A phenylalanine on a strand of the Pseudomonas DUF1120 domain-containing protein sits where two loops of a designed nanobody meet this target, amid a mixture of aromatic and charged side chains. The structures here are modelled, so read every effect on binding as a prediction rather than a measurement.

Target sequence: MKKTIRIAALAAMLLPVSAMAESVDLNVIGTIIPTACIPAFAGGGTVDLRKISAATLNQTTQTILAGRDVSLTINCDAVAQVEVSVRDNREATKLPGISDGTGQTDPALFFGLGDINGTRIGGFALRHGTPETDGTGRALLTRASFLSPWQVPTSTLVRNAPDLYSWGISAATGPIGARHHAFPMHLLPIIGPSNALPIANEIPLDGSVTFDIFYI

Starting nanobody: QVQLVESGGGLVQAGGSLRLSCAASGRTLSTLVTGWYRQAPGKQRELVAAILTSGYLSYGDFVKGRFTISRGNAKNTVYLQMNSLSVEDTAVYYCAATDRDPGTKSWLLEEGYDYWGQGTQVTVSS

Structure prediction before any mutation:
């Protein structure tokens, strides 16, 4: 005589596994950060003038050497307006009275190239090119301080800090926002008269500038 | 935690000079934006000078080349050299610091600084 208990036992074994169901959390984490822009130079930010023969230097006047192209790029994670200032890390080594060969002699237009035992070697200038935002050419704009209105530059050379540079359509409309900014420049090295330099020995050049980036 | 202690204040004759010092502990000042603020009686605090982490220098318009901010390498100290002082320079001078991103220019504003010293009195007599 078989009992109907098998049907009840199968029903008990079919109790929902949902009572044994596992749960798992999904965590959504992250950090909202302010807009960030990363400046860089093509070629890694070093200009190597290599070896310069003392025989190529003018004895009683300055020598303007062959220039080098450099470009500052500023890549932002969102559209941003930026301004830059160029600070001379070797200002005390700037040779007084150097010129870019076009009559510009204002010391604020030049940067130091180092010294040897207190003898200043010379300087360099940065001739500005045409800035670009997202591949479009822009007018270069300048101002004397963060509180000054934007103006068109009065010199072809980049001025030392605290002067600021940006780019846009016009001084009246001010700096333009973009994700990708480029500021091409031409570096122009200038060596003092060789009769005033200890040219019997090797003379290392030691120029250094810092580009400080600010958001508008 | 950063602690800032100003020193070098005092009484000085008009046309004279004074050098303020701001010694820091807890953090290296080269990692901070550091500023000097001043507050004359009945006036709002105003930025005198700032030195950014990069070494960039900024001055209030009223400074007109008379003051110089600098950072001492070995002493973890920021200085304010004040020359050609006048009666209008009489105030309490405060050192302030922040580690906020200098690119935001928040350091131009009093509210952009997280750490403050107690202040040092500068009094210029005529």
């Amino acid at each position: 005589m078989k009992k109907t208990i098998r049907i009840a036992a199968l029903a008990a074994m079919l109790l929902p596994v949902s009572a044994m169901a596992e749960s798992v959390d999904l965590n959504v984490i992250g950090t909202i950060i302010p807009t960030a822009c990363i400046p860089a130079f093509a070629g890694g930010g070093t200009v190597d003038l290599r070896k310069i023969s003392a025989a190529t230097l003018n004895q009683t006047t300055q020598t303007i050497l062959a220039g080098r192209d450099v470009s500052l790029t500023i890549n932002c994670d969102a559209v941003a307006q930026v301004e830059v200032s160029v600070r001379d890390n070797r200002e005390a080594t700037k040779l007084p009275g150097i010129s870019d060969g076009t009559g510009q002699t204002d010391p604020a237009l030049f940067f130091g190239l180092g010294d040897i035992n207190g003898t200043r070697i010379g300087g360099f200038a940065l001739r500005h090119g045409t800035p670009e935002t997202d591949g479009t050419g822009r007018a270069l704009l300048t101002r004397a301080s963060f509180l000054s209105p934007w103006q068109v530059p009065t010199s072809t050379l980049v001025r030392n800090a605290p002067d600021l540079y940006s780019w846009g359509i016009s001084a009246a409309t001010g700096p333009i926002g973009a994700r990708h900014h480029a500021f091409p420049m031409h570096l122009l090295p200038i060596i003092g008269p060789s009769n005033a330099l200890p040219i019997a020995n090797e003379i290392p050049l030691d120029g250094s500038v810092t580009f400080d980036i600010f958001y508008i | 935690q950063v602690q800032l202690v100003e020193s070098g204040g005092g009484l000085v004759q008009a046309g004279g000079s004074l050098r303020l010092s701001c010694a820091a502990s807890g953090r290296t000042l080269s990692t901070l934006v550091t500023g000097w603020y001043r507050q004359a009686p009945g006036k709002q605090r105003e930025l005198v000078a700032a030195i950014l982490t990069s070494g960039y220098l900024s001055y209030g318009d009223f400074v007109k080349g008379r003051f110089t901010i600098s950072r001492g390498n070995a002493k973890n100290t920021v200085y304010l050299q004040m020359n050609s002082l006048s009666v209008e320079d009489t105030a309490v001078y405060y050192c302030a610091a922040t580690d906020r991103d200098p690119g935001t220019k928040s350091w131009l504003l009093e509210e952009g600084y997280d750490y403050w010293g107690q202040g040092t009195q500068v009094t210029v007599s005529s």

With each chain numbered sequentially, not by an antibody scheme, that phenylalanine is F214. From the binder's CDR2, L52 rests against it, Y56 lies across target S85, F146, D212 and F214, and S54 hydrogen-bonds to target R87 and D212. In CDR3, G103 pairs backbone to backbone with target Y215, while W107 and L108 lean on target F146. Binder K105 passes over target F146 and F214, hydrogen-bonds to the backbone of Y215 and forms a salt bridge with E83, close to the target's like-charged R143. This design is the first incumbent.

G55N/T104F/K105R leaves predicted affinity about where it was. The new F104 reaches target I33, P34, T35 and Y215, whereas threonine only grazed Y215. Binder R105 keeps the lysine's interactions and adds packing against target Y215 and I216, while position 55 still only brushes target R87. The wider footprint brings no net advantage, and none of the mutations is kept.

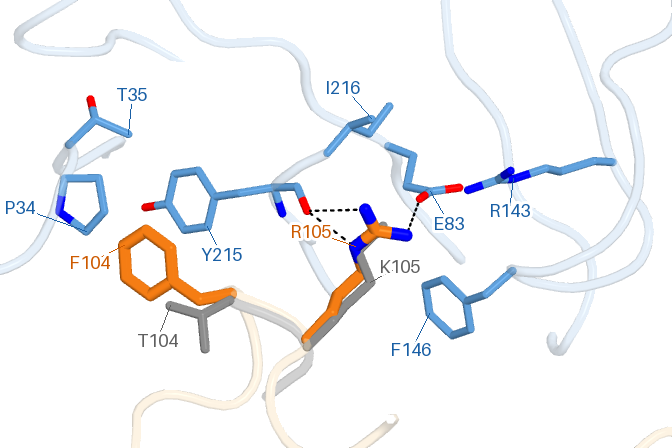
K105R and T104F near target P34, T35, E83 and Y215, with old side chains in gray, new ones in orange and target residues in blue. Here and below, any dashes link polar atoms that lie close in one sampled model; the text follows the consensus of the predictions, so the two can differ.

K105V is predicted to impair binding severely. The variant cannot be placed reliably on the target, so the explanation must be inferred from what lysine did. A short, branched, neutral side chain cannot form the salt bridge to target E83, and probably covers less of F146 and F214. Lysine stays.

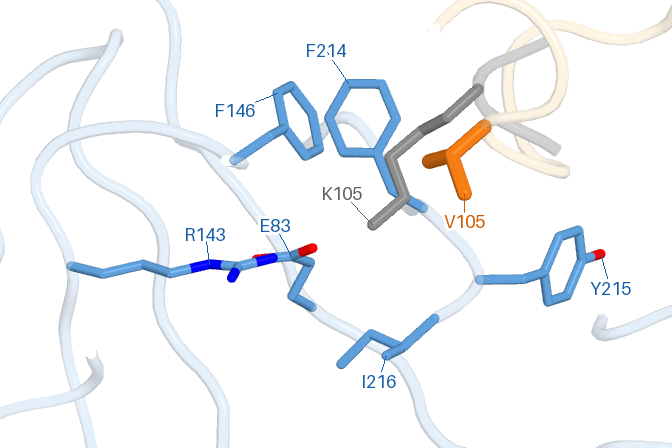
K105V beside target E83, R143, F146 and F214.

With Y56H/L108K, predicted affinity falls steeply, and no dependable bound arrangement emerges. Histidine offers target F146 and F214 a smaller, more polar ring, while lysine puts a charge where leucine met F146. Either could spoil the nonpolar packing, and both are discarded.

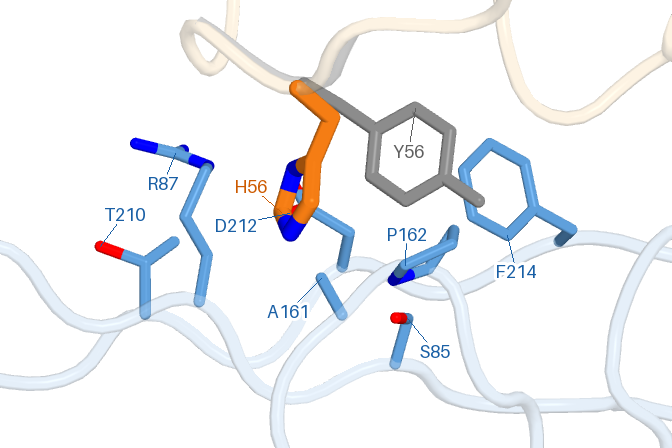
Y56H laid onto the earlier design's pose, near target S85, D212 and F214.

The K105Y/L108G design is predicted to bind far more weakly than the incumbent, which remains in place. Its position on the target is uncertain. Tyrosine has bulk but no positive charge for target E83, and glycine removes a side chain that lay against target F146. The two losses cannot be weighed separately.

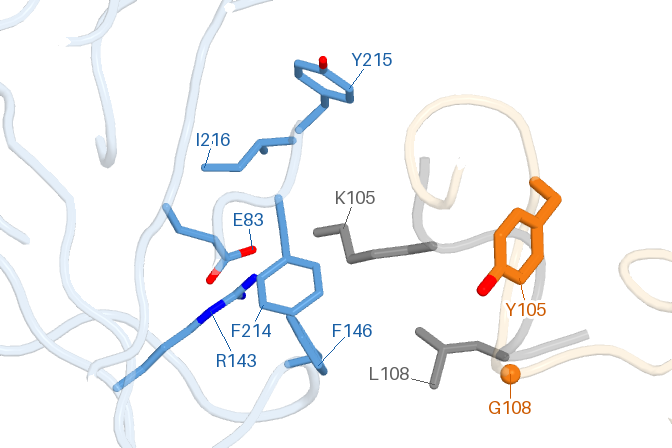
K105Y and L108G superimposed on the earlier pose, with target E83, F146 and F214.

For S54D/Y56A/G103L, predicted affinity is much lower, and the complex is too uncertain to read. Aspartate would bring a negative charge to target D212, formerly the serine's hydrogen-bond partner. Alanine strips away the ring covering target F214, and leucine adds bulk at the backbone pairing with target Y215. Any of these may contribute, and none is retained.

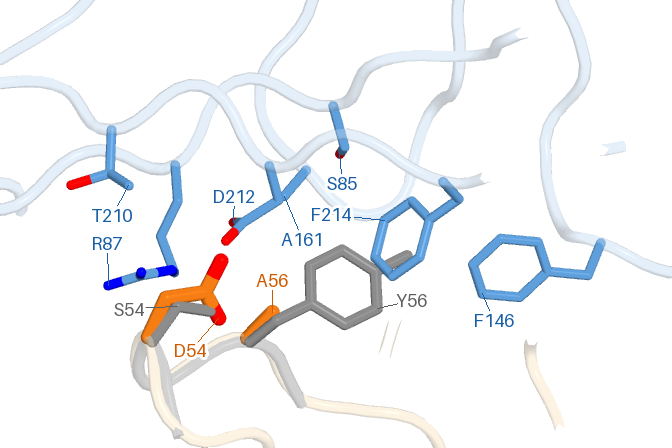
Y56A and S54D laid onto the earlier pose, near target R87, D212 and F214.

P102I has little effect on predicted affinity. Proline and isoleucine alike only skim target F214, which suggests that this side chain has little part in recognition. The incumbent keeps its proline.

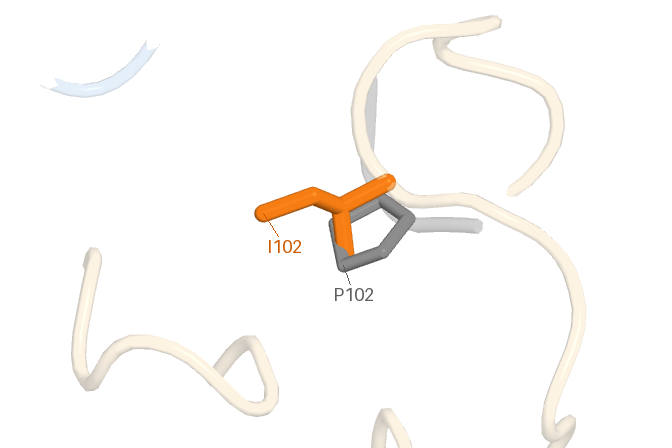
P102I, with no target residue close enough to be drawn.

D101P is predicted to bind about as tightly as the incumbent. The aspartate's glancing contact with target Y215 disappears at no evident cost, so it was probably worth little. The starting sequence still stands.

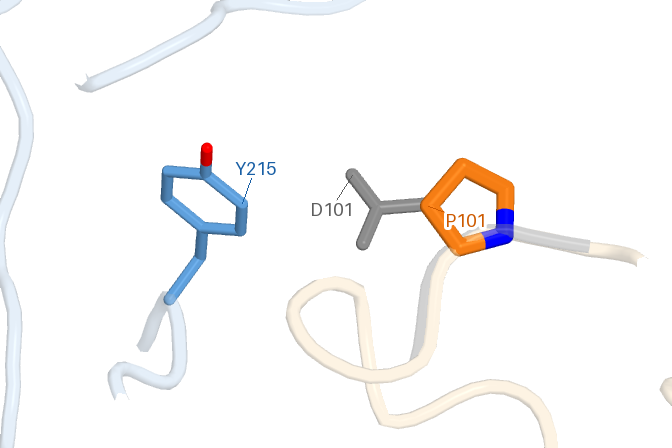
D101P next to target Y215.

With T34V/G103A/K105R, predicted affinity rises, and this design becomes the incumbent. Binder A103 preserves the backbone hydrogen bond to target Y215 and, with its added methyl group, now packs against that residue. Binder R105 retains the salt bridge to target E83 and extends its packing to I216. Position 34, in CDR1, has no lasting target contact before or after. The added CDR3 packing is a plausible cause, although this comparison cannot divide the credit.

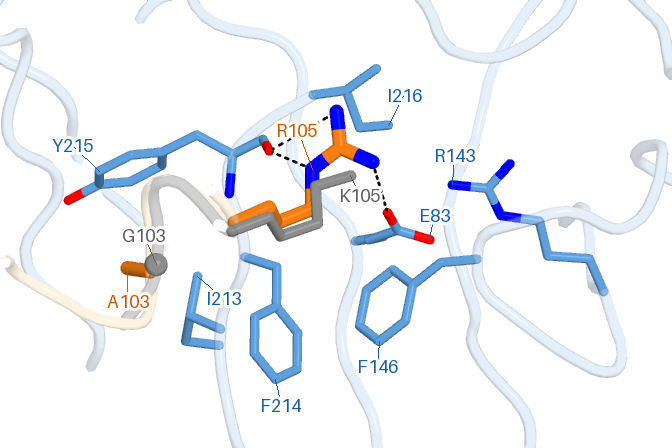
K105R and G103A among target E83, F146, F214, Y215 and I216.

On that background, G55S/S58T/W107L is predicted to impair binding greatly and is set aside. No trustworthy placement is found. In the incumbent, W107 spans target F146 and F214, whereas G55 hardly meets the target and S58 makes no stable contact. Losing the broad indole ring is the likeliest explanation, but the two CDR2 mutations could also disturb their loop.

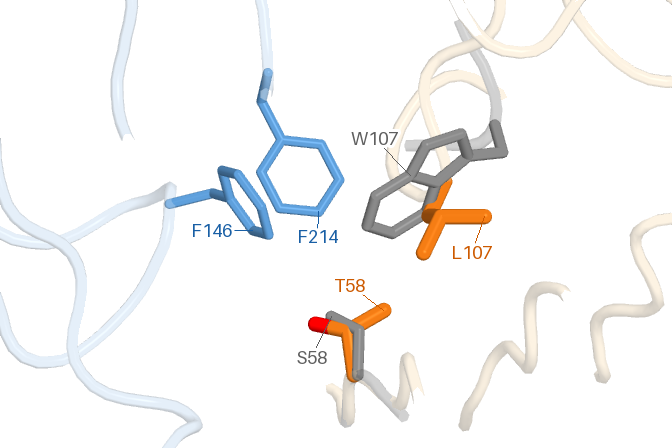
W107L and S58T superimposed on the earlier pose, with target F146 and F214.

S54W gives far lower predicted affinity and leaves the binding geometry unresolved. The binder's serine makes a backbone hydrogen bond with target R87 and another hydrogen bond with D212. Tryptophan lacks the hydroxyl and is probably too large for this polar spot, so serine is retained.

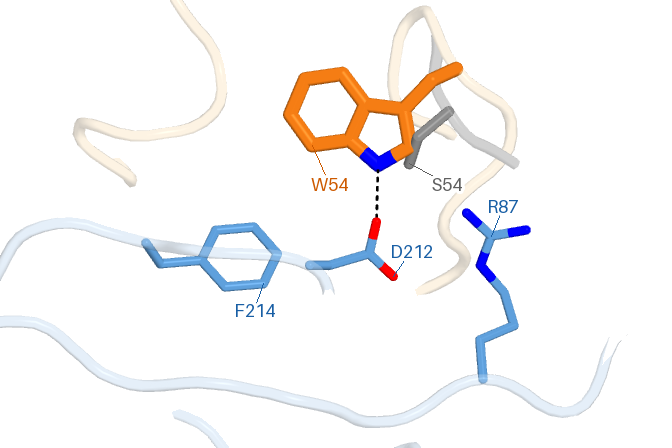
S54W beside target R87, D212 and F214.

Y56F is predicted to improve binding and is carried forward. The ring meets the same target residues as before, S85, F146, D212 and F214, so the contacts alone do not explain the gain. One possibility is that the tyrosine hydroxyl was partly shielded from water without a good hydrogen bond in return, a cost that phenylalanine avoids.

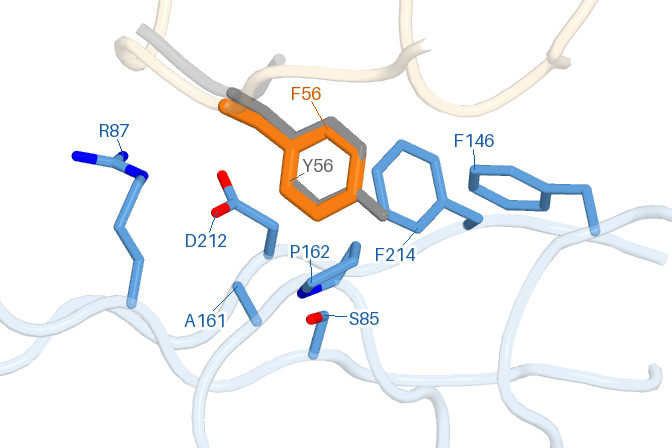
Y56F among target S85, F146, P162, D212 and F214.

When A103G restores the original glycine, predicted affinity falls. The backbone hydrogen bond to target Y215 survives, but the packing against that residue is lost. This reversal isolates one member of the earlier triple mutation and suggests that a single methyl group is useful here, through contact or perhaps by restraining the loop. Alanine stays.

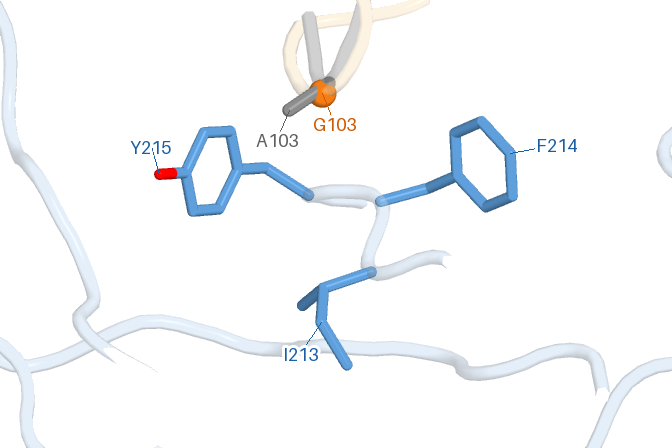
A103G alongside target I213, F214 and Y215.

A103R leaves predicted affinity essentially unchanged. Arginine keeps both interactions with target Y215, packs against I213, and adds hydrogen bonds to Y215 and the backbone of target C37. The cost of immobilizing and desolvating a long, charged side chain may cancel these additions, and the incumbent is not replaced.

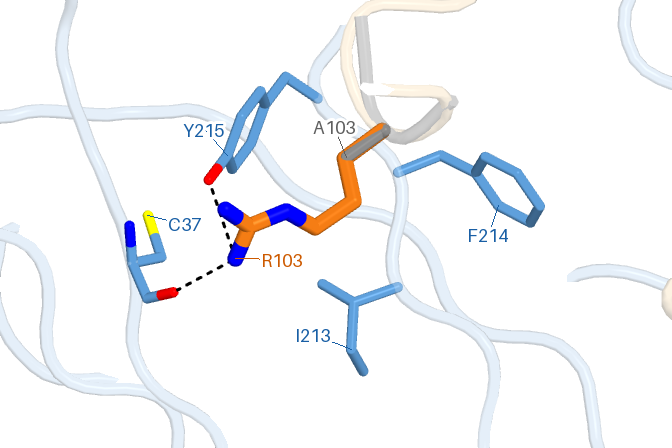
A103R with target C37, I213 and Y215.

The G55D/F56K/W107F design is predicted to bind much more weakly, and no convincing complex results. Lysine replaces a ring that lay on target F146 and F214, phenylalanine shrinks a second ring on the same pair, and aspartate removes a flexible CDR2 glycine. Thinner aromatic cover is a reasonable inference, though no mutation is isolated. All three are dropped.

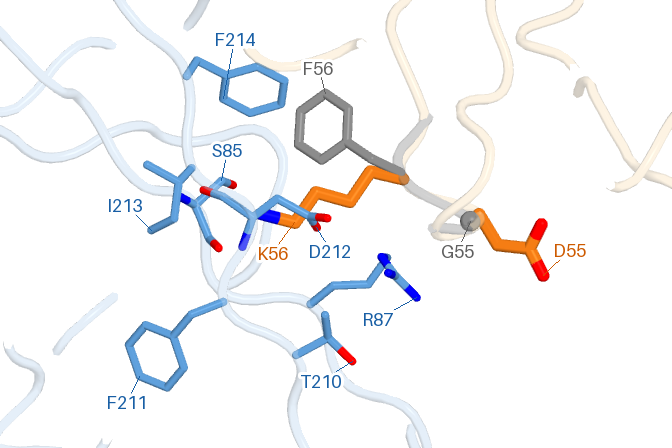
F56K and G55D laid onto the earlier pose, near target S85, R87, D212 and F214.

Predicted affinity falls sharply with D101V/R105V, which is not adopted. The variant has no well-defined bound position. Binder D101 had only marginal contact, whereas R105 joined a salt bridge at target E83 to packing on F146, F214, Y215 and I216. Given the earlier result for K105V alone, valine at 105 is the probable cause.

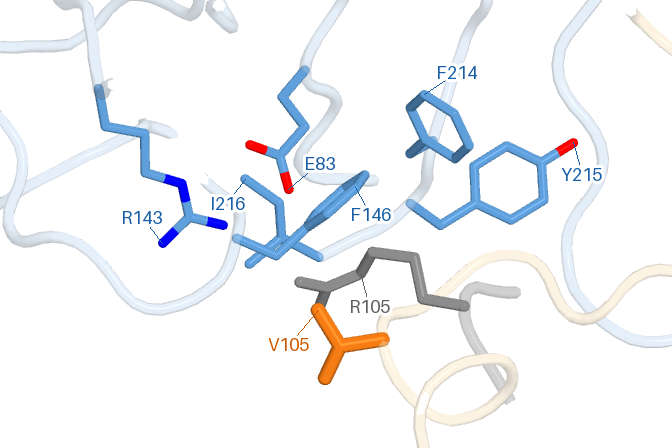
R105V superimposed on the earlier pose, with target E83, F146, F214 and I216.

A103Y is predicted to impair binding, so alanine again remains. Tyrosine keeps the backbone pairing, lies against target D212, F214 and Y215, and hydrogen-bonds to D212. Elsewhere, binder F56 gains contact with target R87, but binder S54 loses its hydrogen bond to D212 and binder W107 its packing on F214. The large ring appears to compete for partners that the binder already engages.

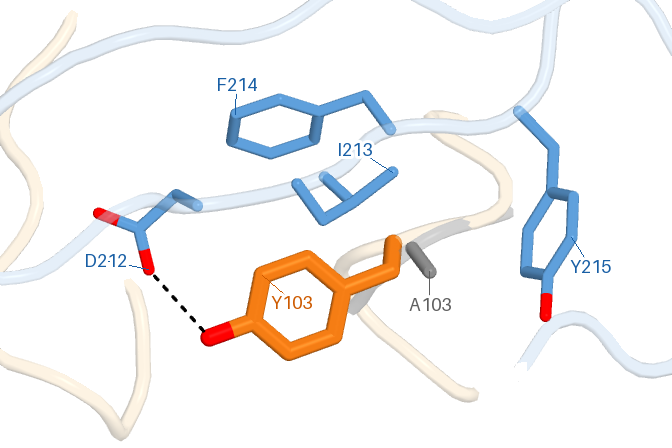
A103Y beside target D212, F214 and Y215.

L52I/D101N yields higher predicted affinity, and both mutations are kept. Isoleucine rests on target F214 as leucine did, and asparagine, like aspartate, only grazes target Y215. The contacts do not account for the improvement. A better fit of the branched side chain or removal of a negative charge could each play a part.

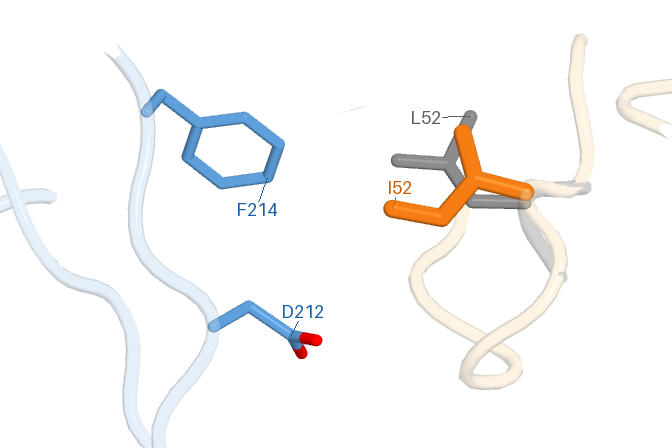
L52I near target D212 and F214.

This design, T34V/L52I/Y56F/D101N/G103A/K105R relative to the start, is the best overall. Its predicted affinity is far higher than that of the starting nanobody, although the modelled interface carries only moderate confidence.

Final nanobody: QVQLVESGGGLVQAGGSLRLSCAASGRTLSTLVVGWYRQAPGKQRELVAAIITSGFLSYGDFVKGRFTISRGNAKNTVYLQMNSLSVEDTAVYYCAATDRNPATRSWLLEEGYDYWGQGTQVTVSS

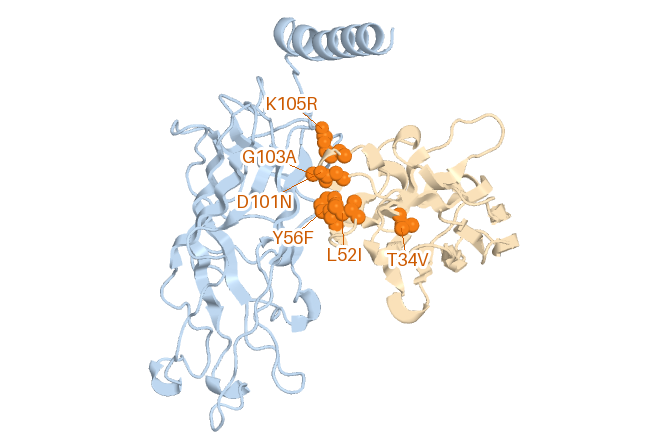
The whole final complex, with the target in pale blue, the binder in pale orange and side chains that differ from the start as orange spheres.

The predictions favor a binder that covers target F146 and F214 with nonpolar side chains while satisfying the polar groups around them. In CDR2, that means an aliphatic residue at 52, a small hydrogen-bonding serine at 54 facing target R87 and D212, and an aromatic ring at 56, preferably phenylalanine. In CDR3, alanine suffices at 103 to add packing to the backbone pairing with target Y215, and 105 calls for a long, positive side chain that reaches target E83. Binder W107 and L108 complete the cover and appear worth keeping, although they are changed only alongside other mutations.

The predictions disfavor valine at 105, tryptophan at 54, glycine or tyrosine at 103, and combinations that shrink or charge the nonpolar cover. Extra contacts from binder positions 103 and 104 do not by themselves raise predicted affinity. The gains come with modest mutations that leave the existing interactions intact.